# Fitting a helical minibinder to a MarR family regulator

This site on a MarR family transcriptional regulator mixes aromatic and aliphatic side chains with charged ones, mostly on helices. A binder has to bury the greasy surface while leaving the polar groups beside it either a partner or access to water.

Target sequence: MLREIGLFPGQEILLFQLWDQDAQSQNSLGRALRLDHSTVAKSVKRLEEAGLVSRSRSKEDGRVTLVSLTDAGRALQEQVTDVWRSVEEATTECLTQEEMQTLTQLALKVAANADRHLK

Starting minibinder, 79 residues: PPPAPPSMYVLILVVGIVAAERLSRRLRRAAEEGPEERRREERRYRDALWQFATALRAAQEGRPGRARAAVGRIIQLAL

Predicted starting complex, target first:
């Protein structure tokens, strides 16, 4: 499924991060995804070689490398999101509406508890 | 932005449960191999838990891209 879009497995997590917030530093991407610096750098390089992102220097700090979406990278958002949405819907199609509502409410309770514990 | 749809929350829970199962098995095996392997697998487990909590929070905040990035990372850590 991801190969039909031209993405290698795992590359979409960096794109999802940038679609949420573009123009992030490589360090910011690593912190968000719990990836070490060399792994982030390799993944960003692969995405740049594919024409989906570009690297630039931060105007605020020239030692900081910013990663930004290209037009091609921005254009993939809808297509990749549709693939993920389809998986999300397919994984839940065996559930009744009542079961979906129950799991959703339980997930929201877990989310509220997790926020308290991570503080 | 509106909160994520129910299907996203359910996916986060399912991925989290499956990943916890796999990472627990990896950690038990790593404990038999030595302290360095154990520490590496403990870090993977902790990172996956962090991503799980982040995914739930991002879904609630109406940030589906961040949630999906976190889910993808959990899957990557569990493999």
């Amino acid at each position: 499924m991801l190969r039909e879009i031209g993405l290698f497995p795992g590359q979409e997590i960096l794109l999802f991060q940038l679609w949420d917030q573009d123009a992030q530093s490589q360090n910011s991407l690593g912190r968000a995804l719990r990836l070490d610096h060399s792994t982030v750098a390799k993944s960003v390089k692969r995405l740049e070689e594919a024409g989906l992102v570009s690297r630039s220097r931060s105007k605020e700090d020239g030692r900081v490398t910013l990663v930004s979406l290209t037009d091609a990278g921005r254009a993939l958002q809808e297509q990749v999101t549709d693939v993920w949405r389809s998986v999300e819907e397919a994984t839940t199609e065996c559930l009744t509406q009542e079961e979906m509502q129950t799991l959703t409410q339980l997930a929201l309770k877990v989310a509220a508890n997790a926020d308290r514990h991570l503080k | 932005p509106p909160p994520a749809p129910p299907s996203m929350y359910v996916l986060i829970l399912v991925v989290g449960i499956v990943a916890a199962e796999r990472l627990s098995r990896r950690l038990r095996r790593a404990a038999e191999e030595g302290p360095e392997e154990r520490r590496r697998e403990e870090r993977r487990y902790r990172d996956a838990l962090w991503q799980f909590a982040t995914a739930l929070r991002a879904a609630q905040e109406g940030r589906p891209g961040r949630a999906r990035a976190a889910v993808g990372r959990i899957i990557q850590l569990a493999l």

All structures and changes in binding here come from computation, and none has been measured. Each candidate is made from, and compared with, the incumbent, the best design so far. Edited residues belong to the binder, and the residues they touch belong to the target.

## Candidate 1

Arg66→Ile and Gly72→Leu alter binder helix 3. Arg66 hydrogen-bonds to target Gln17 and the Ala32 backbone and lies against Asp20, while Gly72 grazes Ile13 and Trp84. The candidate is predicted to bind more weakly and is dropped. Its placement is too uncertain to describe new contacts. Lost hydrogen bonds or crowding by leucine could be responsible.

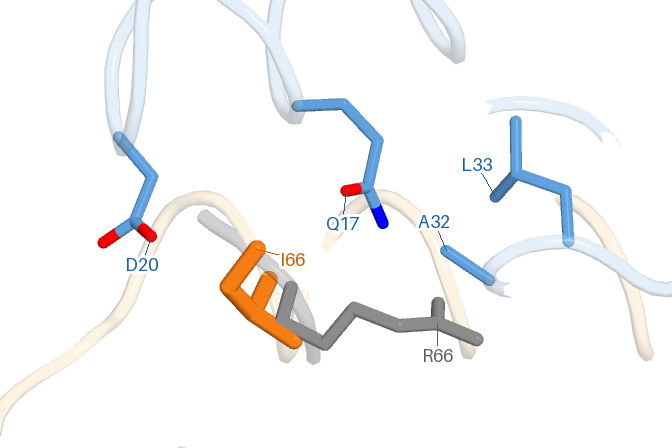
Arg66→Ile, with the old side chain gray, the new one orange, and target Gln17, Asp20, Ala32 and Leu33 blue. These views use one predicted model apiece and draw its polar contacts as dashes; only those that persist from model to model count as bonds in the text.

## Candidate 2

Leu56→Lys changes a helix 2 residue touching target Ala111. Arg68→Gln replaces a helix 3 arginine that rests on Phe16 and Trp84 and, though near Arg85, forms a salt bridge with Glu88. This pair is predicted to bind far more weakly, so the incumbent stays. No reliable bound arrangement emerges; burying a lysine and removing the bridging charge are both plausible costs.

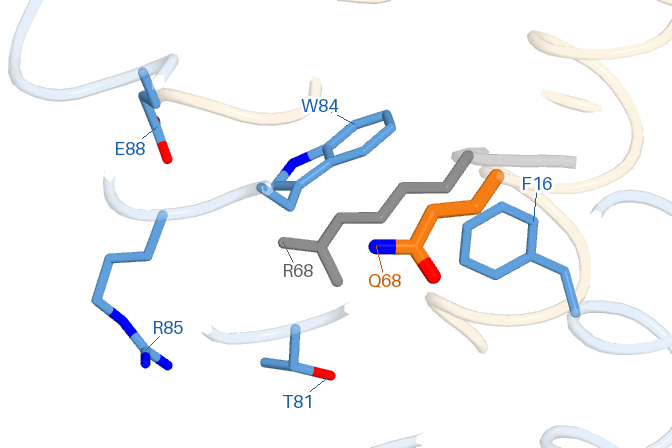
Arg68→Gln beside target Phe16, Trp84, Arg85 and Glu88.

## Candidate 3

Ser7→Pro, in helix 1 against target Glu88, accompanies Arg66→Gln, at the partner of Gln17 and Ala32. Predicted to bind more weakly, the candidate is set aside. Pro7 additionally reaches Met100. Gln66 hydrogen-bonds through its backbone to Asp20, but the arginine's bonds disappear, as does binder Arg63's salt bridge to Asp20. Glutamine may be too short to sustain this network, though proline could also contribute.

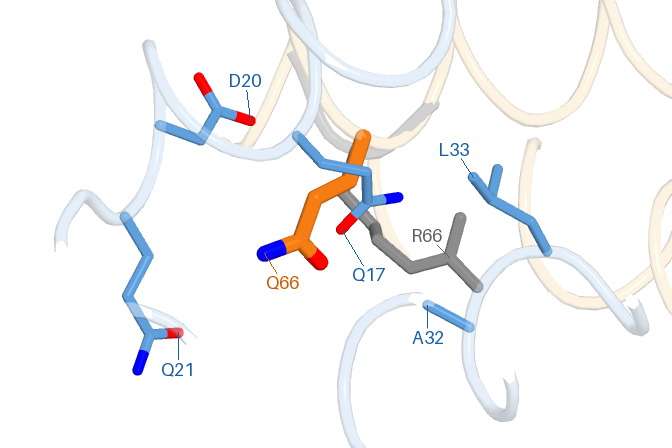
Arg66→Gln with target Gln17, Asp20 and Ala32.

## Candidate 4

Trp50→His shrinks a helix 2 ring lying against target Arg34. Gly65→Asn adds a side chain where helix 3 only brushes Phe16 and Asp20. The result is predicted to bind more tightly and becomes the incumbent. His50 keeps the Arg34 contact, and Asn65 settles against Phe16, Trp19 and Asp20, although binder Gln51 loses its hydrogen bond to the Leu33 backbone. Filling the space beside glycine may explain the gain, but neither edit is tested alone.

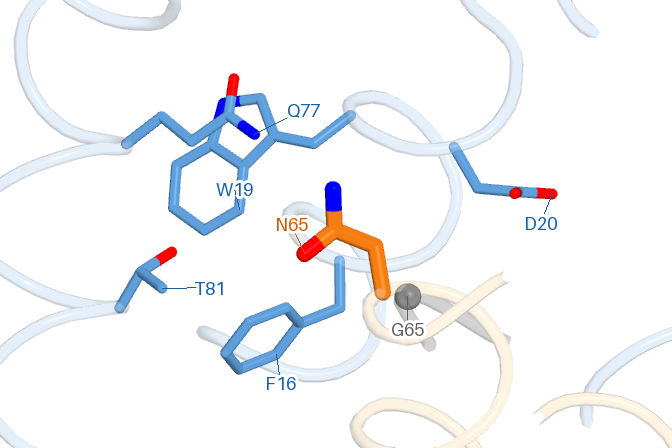
Gly65→Asn near target Phe16, Trp19 and Asp20.

## Candidate 5

In helix 2, Arg57→Glu reverses a charge paired with target Asp115, and Gln60→Asn shortens a side chain touching Leu108. Predicted binding is about the same, and the incumbent stands. Glu57 finds no lasting partner, and Asn60 hardly reaches Leu108. The salt bridge may be worth little, as is common where water competes for the charges.

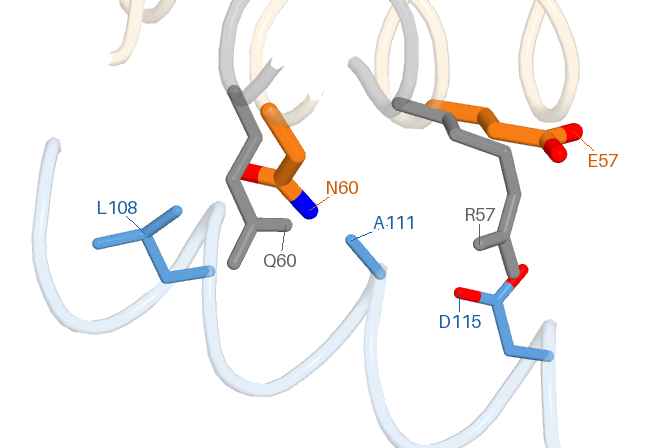
Gln60→Asn and Arg57→Glu with target Leu108, Ala111 and Asp115.

## Candidate 6

Tyr9→Phe removes a hydroxyl from a helix 1 ring on target Thr104 and Leu108. Gln51→Leu replaces a helix 2 amide that touches Leu33 and hydrogen-bonds to the Ala32 backbone. This candidate is predicted to bind more tightly, and both edits carry forward. Phe9 keeps the same neighbours, Leu51 lies against Leu33 and Arg34, and binder His50 now reaches Leu118. Nonpolar groups are cheaper to strip of water, which may outweigh the lost hydrogen bond; each edit's share is unknown.

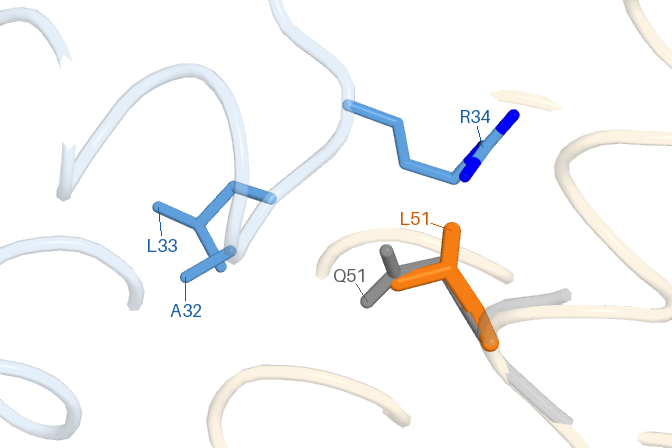
Gln51→Leu alongside target Ala32, Leu33 and Arg34.

## Candidate 7

Leu11→Phe enlarges a helix 1 residue that touches target Glu88. With this edit alone, the design is predicted to bind more tightly and takes over as incumbent. The ring spans Trp84, Val87, Glu88 and Thr91. Broader coverage of that target helix probably outweighs the contacts lost by binder Leu13 with Leu103 and by binder Arg73 with Ile13.

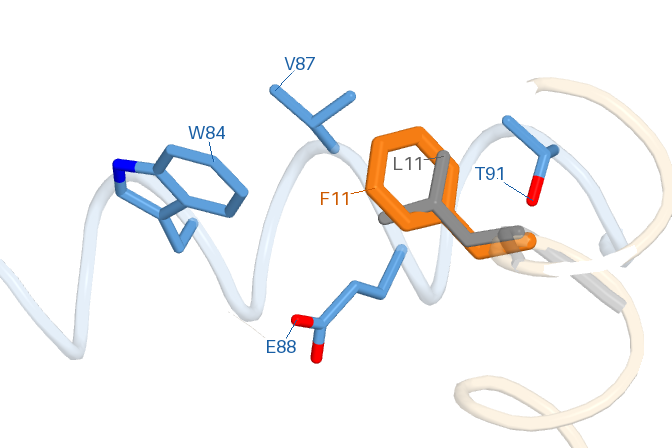
Leu11→Phe among target Trp84, Val87, Glu88 and Thr91.

## Candidate 8

Phe9→Ile replaces the ring on target Thr104 and Leu108, and Leu56→Val trims the residue on Ala107 and Ala111. The prediction is essentially unchanged, so neither is kept. Ile9 holds only Thr104, while Val56 touches Leu108 and Ala111. Valine's takeover of Leu108, with new contacts along binder helix 1, may offset the missing ring.

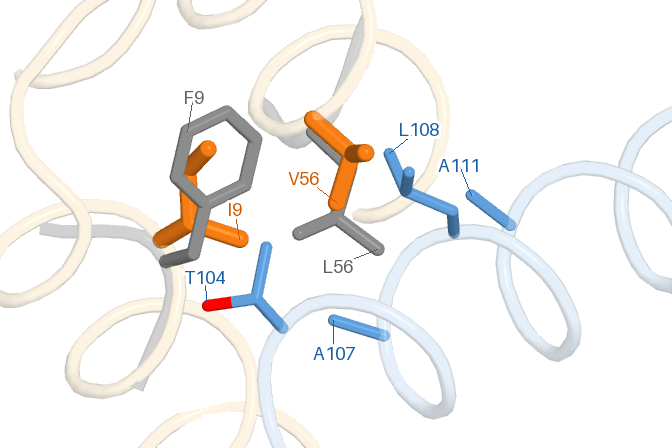
Leu56→Val and Phe9→Ile with target Thr104, Ala107, Leu108 and Ala111.

## Candidate 9

Arg46→Glu and Gln60→Glu make helix 2 more negative. Arg46 has no persistent target partner, and Gln60 touches Leu108. The candidate is predicted to bind about as tightly as the incumbent, which remains. Glu46 is likewise unengaged and Glu60 still meets Leu108, suggesting that charge matters little at these positions.

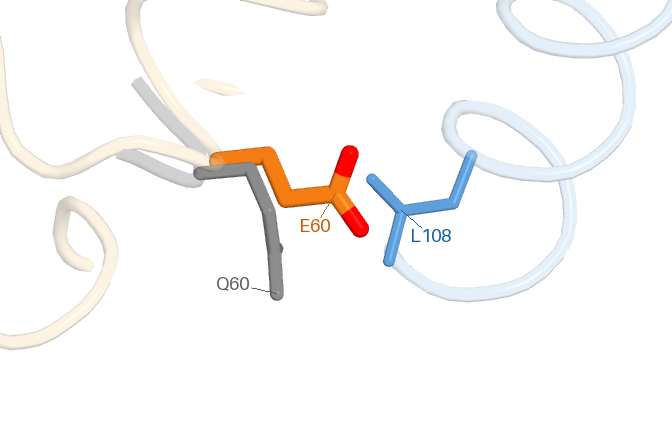
Gln60→Glu next to target Leu108.

## Candidate 10

Phe9→Tyr restores the hydroxyl near target Thr104 and Leu108, while Leu56→Val again shortens the contact with Ala107 and Ala111. No clear change in binding is predicted, and the edits are left behind. Tyr9 retains only Thr104, Val56 meets Leu108 and Ala111, and binder Phe52 gains Ala111. This patch seems to accept several packing arrangements.

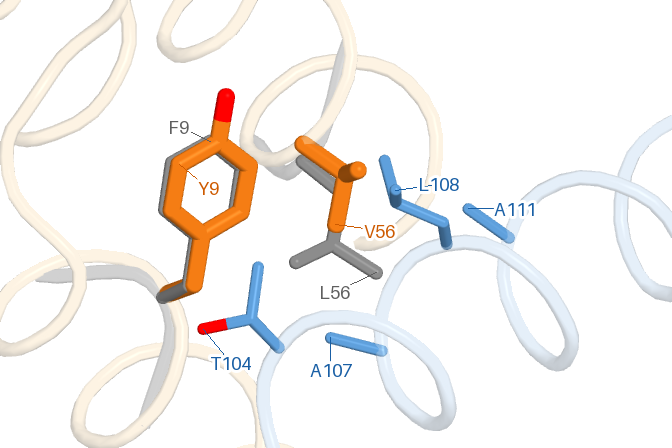
Phe9→Tyr and Leu56→Val with target Thr104, Ala107, Leu108 and Ala111.

## Candidate 11

Val14→Ile extends a helix 1 residue that makes no consistent target contact. Predicted binding holds level, and valine stays. Ile14 just skims Thr91 and binder Leu13 regains Leu103, probably burying too little surface to matter.

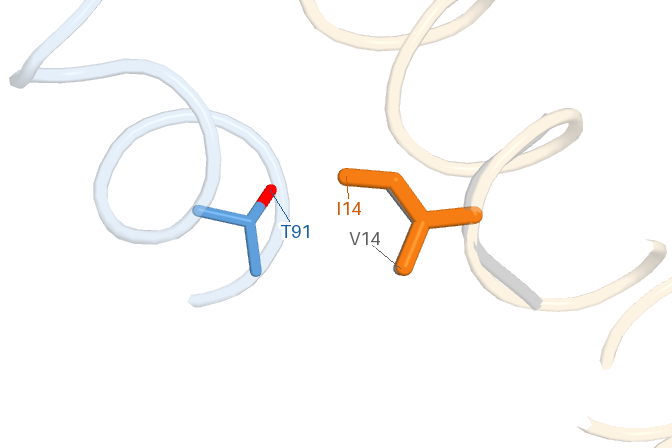
Val14→Ile near target Thr91.

## Candidate 12

Leu13→Trp adds bulk to helix 1 at target Ala107. Arg68→Lys changes the residue lying on Phe16 and Trp84 and bridging to Glu88. The design is predicted to bind more weakly and is discarded. Trp13 adds Val110, which binder Phe52 loses. Lys68 keeps the aromatic contacts without the salt bridge. Positive charge alone may not replace arginine's reach and geometry, although tryptophan could share the blame.

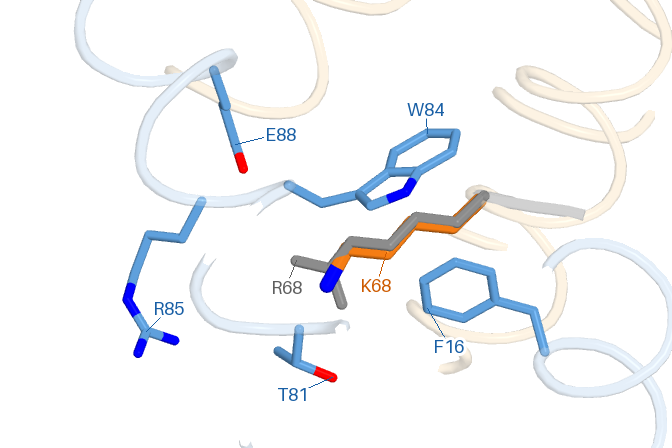
Arg68→Lys among target Phe16, Trp84, Arg85 and Glu88.

## Candidate 13

His50→Tyr changes the ring touching target Arg34 and Leu118, and Arg66→Met replaces the hydrogen-bond donor to Gln17 and Ala32. The incumbent stays, since this pair is predicted to bind more weakly. Tyr50 preserves its neighbours. Met66 rests on Asp20 and Leu33 without hydrogen bonds, and binder Ala69 trades Phe16 and Gln17 for Leu33. Disruption around position 66 is the likelier cause.

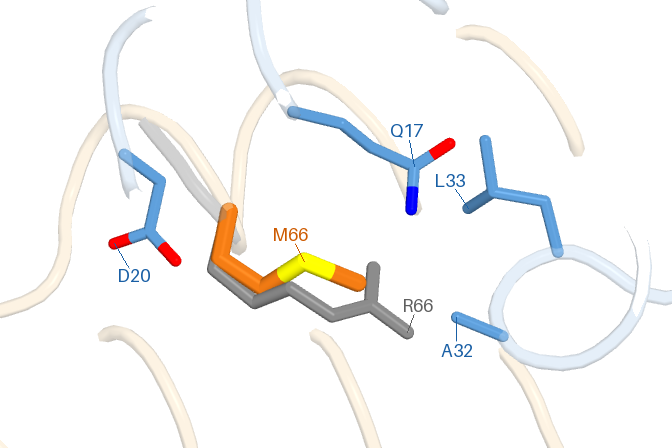
Arg66→Met with target Gln17, Asp20, Ala32 and Leu33.

## Candidate 14

Ser7→Asn edits a residue now touching target Glu89, and Arg68→Val shortens the partner of Phe16, Trp84 and Glu88. The candidate is predicted to bind more weakly and goes no further. Asn7 shifts to Thr92. Val68 still touches the aromatic rings but cannot pair with Glu88, again suggesting that the salt bridge matters, though the edits are not separated.

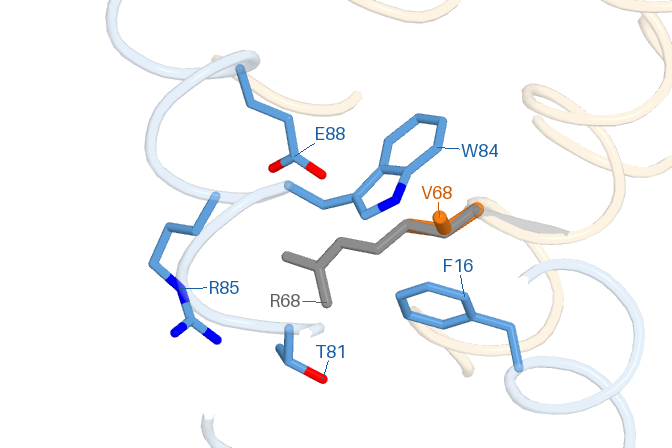
Arg68→Val beside target Phe16, Trp84 and Glu88.

## Candidate 15

Arg68→Met and Gln76→Tyr both sit in helix 3, where Arg68 engages target Phe16, Trp84 and Glu88, and Gln76 touches Ile13. Predicted to bind far more weakly, this design is rejected. Met68 retains the rings but lacks the salt bridge, Tyr76 only brushes Gly10, and binder Val71 loses Trp84. These losses along the same helix may add up.

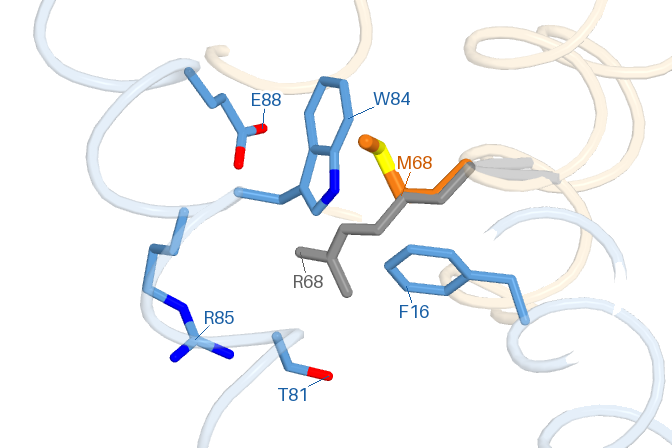
Arg68→Met near target Phe16, Trp84 and Glu88.

## Candidate 16

Phe11→Trp enlarges the ring on target Trp84, Val87, Glu88 and Thr91, and His50→Tyr revisits the contact with Arg34 and Leu118. Binding is predicted to be much the same, leaving the incumbent in place. Trp11 gives up Trp84 and Tyr50 gives up Leu118; the contacts do not explain why this costs so little.

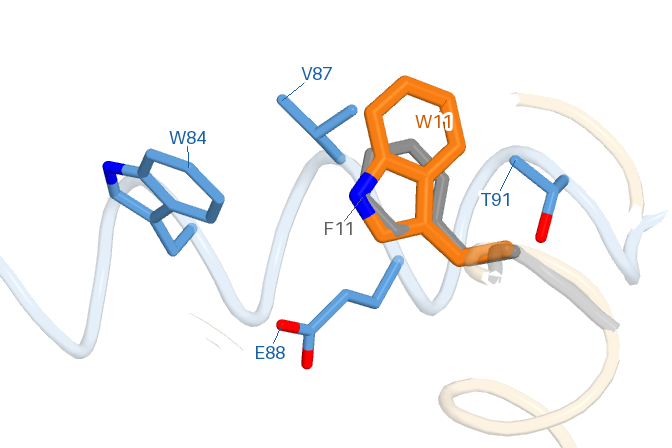
Phe11→Trp among target Trp84, Val87, Glu88 and Thr91.

## Candidate 17

Thr54→Asp puts a charge at a helix 2 position with no regular target partner. Predicted binding scarcely moves, and the edit is not adopted. Asp54 is also unengaged, which probably explains the indifference. Elsewhere, binder Leu13 gains Leu103 and binder Arg66 loses its packing against Gln17.

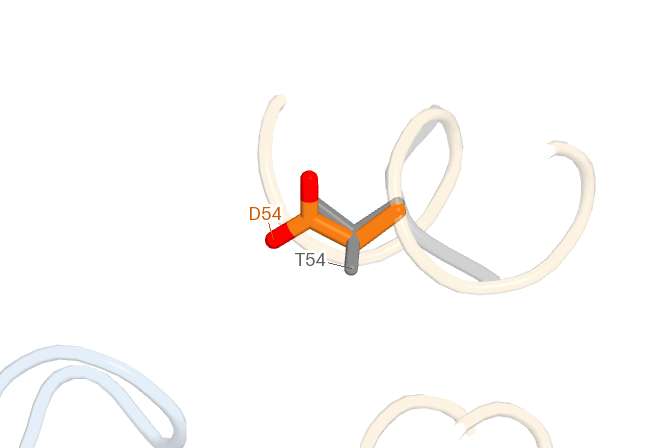
Thr54→Asp, with no target residue close enough to be drawn.

## What the target wants from a binder

The best design is candidate 7, carrying Tyr9→Phe, Leu11→Phe, Trp50→His, Gln51→Leu and Gly65→Asn. Its interface is modelled with confidence, and it is predicted to bind far more tightly than the start.

Final sequence: PPPAPPSMFVFILVVGIVAAERLSRRLRRAAEEGPEERRREERRYRDALHLFATALRAAQEGRPNRARAAVGRIIQLAL

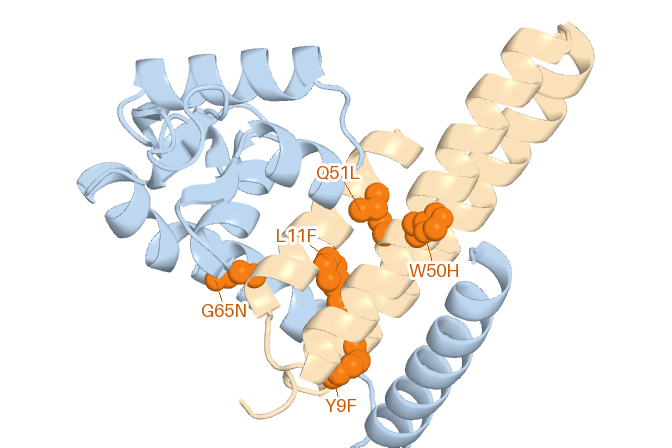
The final complex, with the target pale blue, the binder pale orange and side chains that differ from the start as orange spheres.

The predictions favor arginine at binder positions 66 and 68. Arg66 hydrogen-bonds to target Gln17 and the Ala32 backbone, while Arg68 covers Phe16 and Trp84 and pairs with Glu88. Every candidate replacing either is predicted to bind more weakly, though each also carries another edit.

Around these anchors, the predictions favor fuller packing. The clearest case is binder Phe11 against target Trp84, Val87, Glu88 and Thr91. Binder Phe9 and Leu51, nonpolar residues on target Leu108 and Leu33 respectively, are favored as a pair. So are binder His50, by target Arg34, and binder Asn65, by target Phe16 and Trp19.

Binder position 56 accepts leucine or valine in the combinations tried, while lysine there is suspect. Charge edits at 46, 54, 57 and 60 offer no predicted gain. The main thing to avoid is trading either anchoring arginine for a side chain that keeps only its bulk or its charge.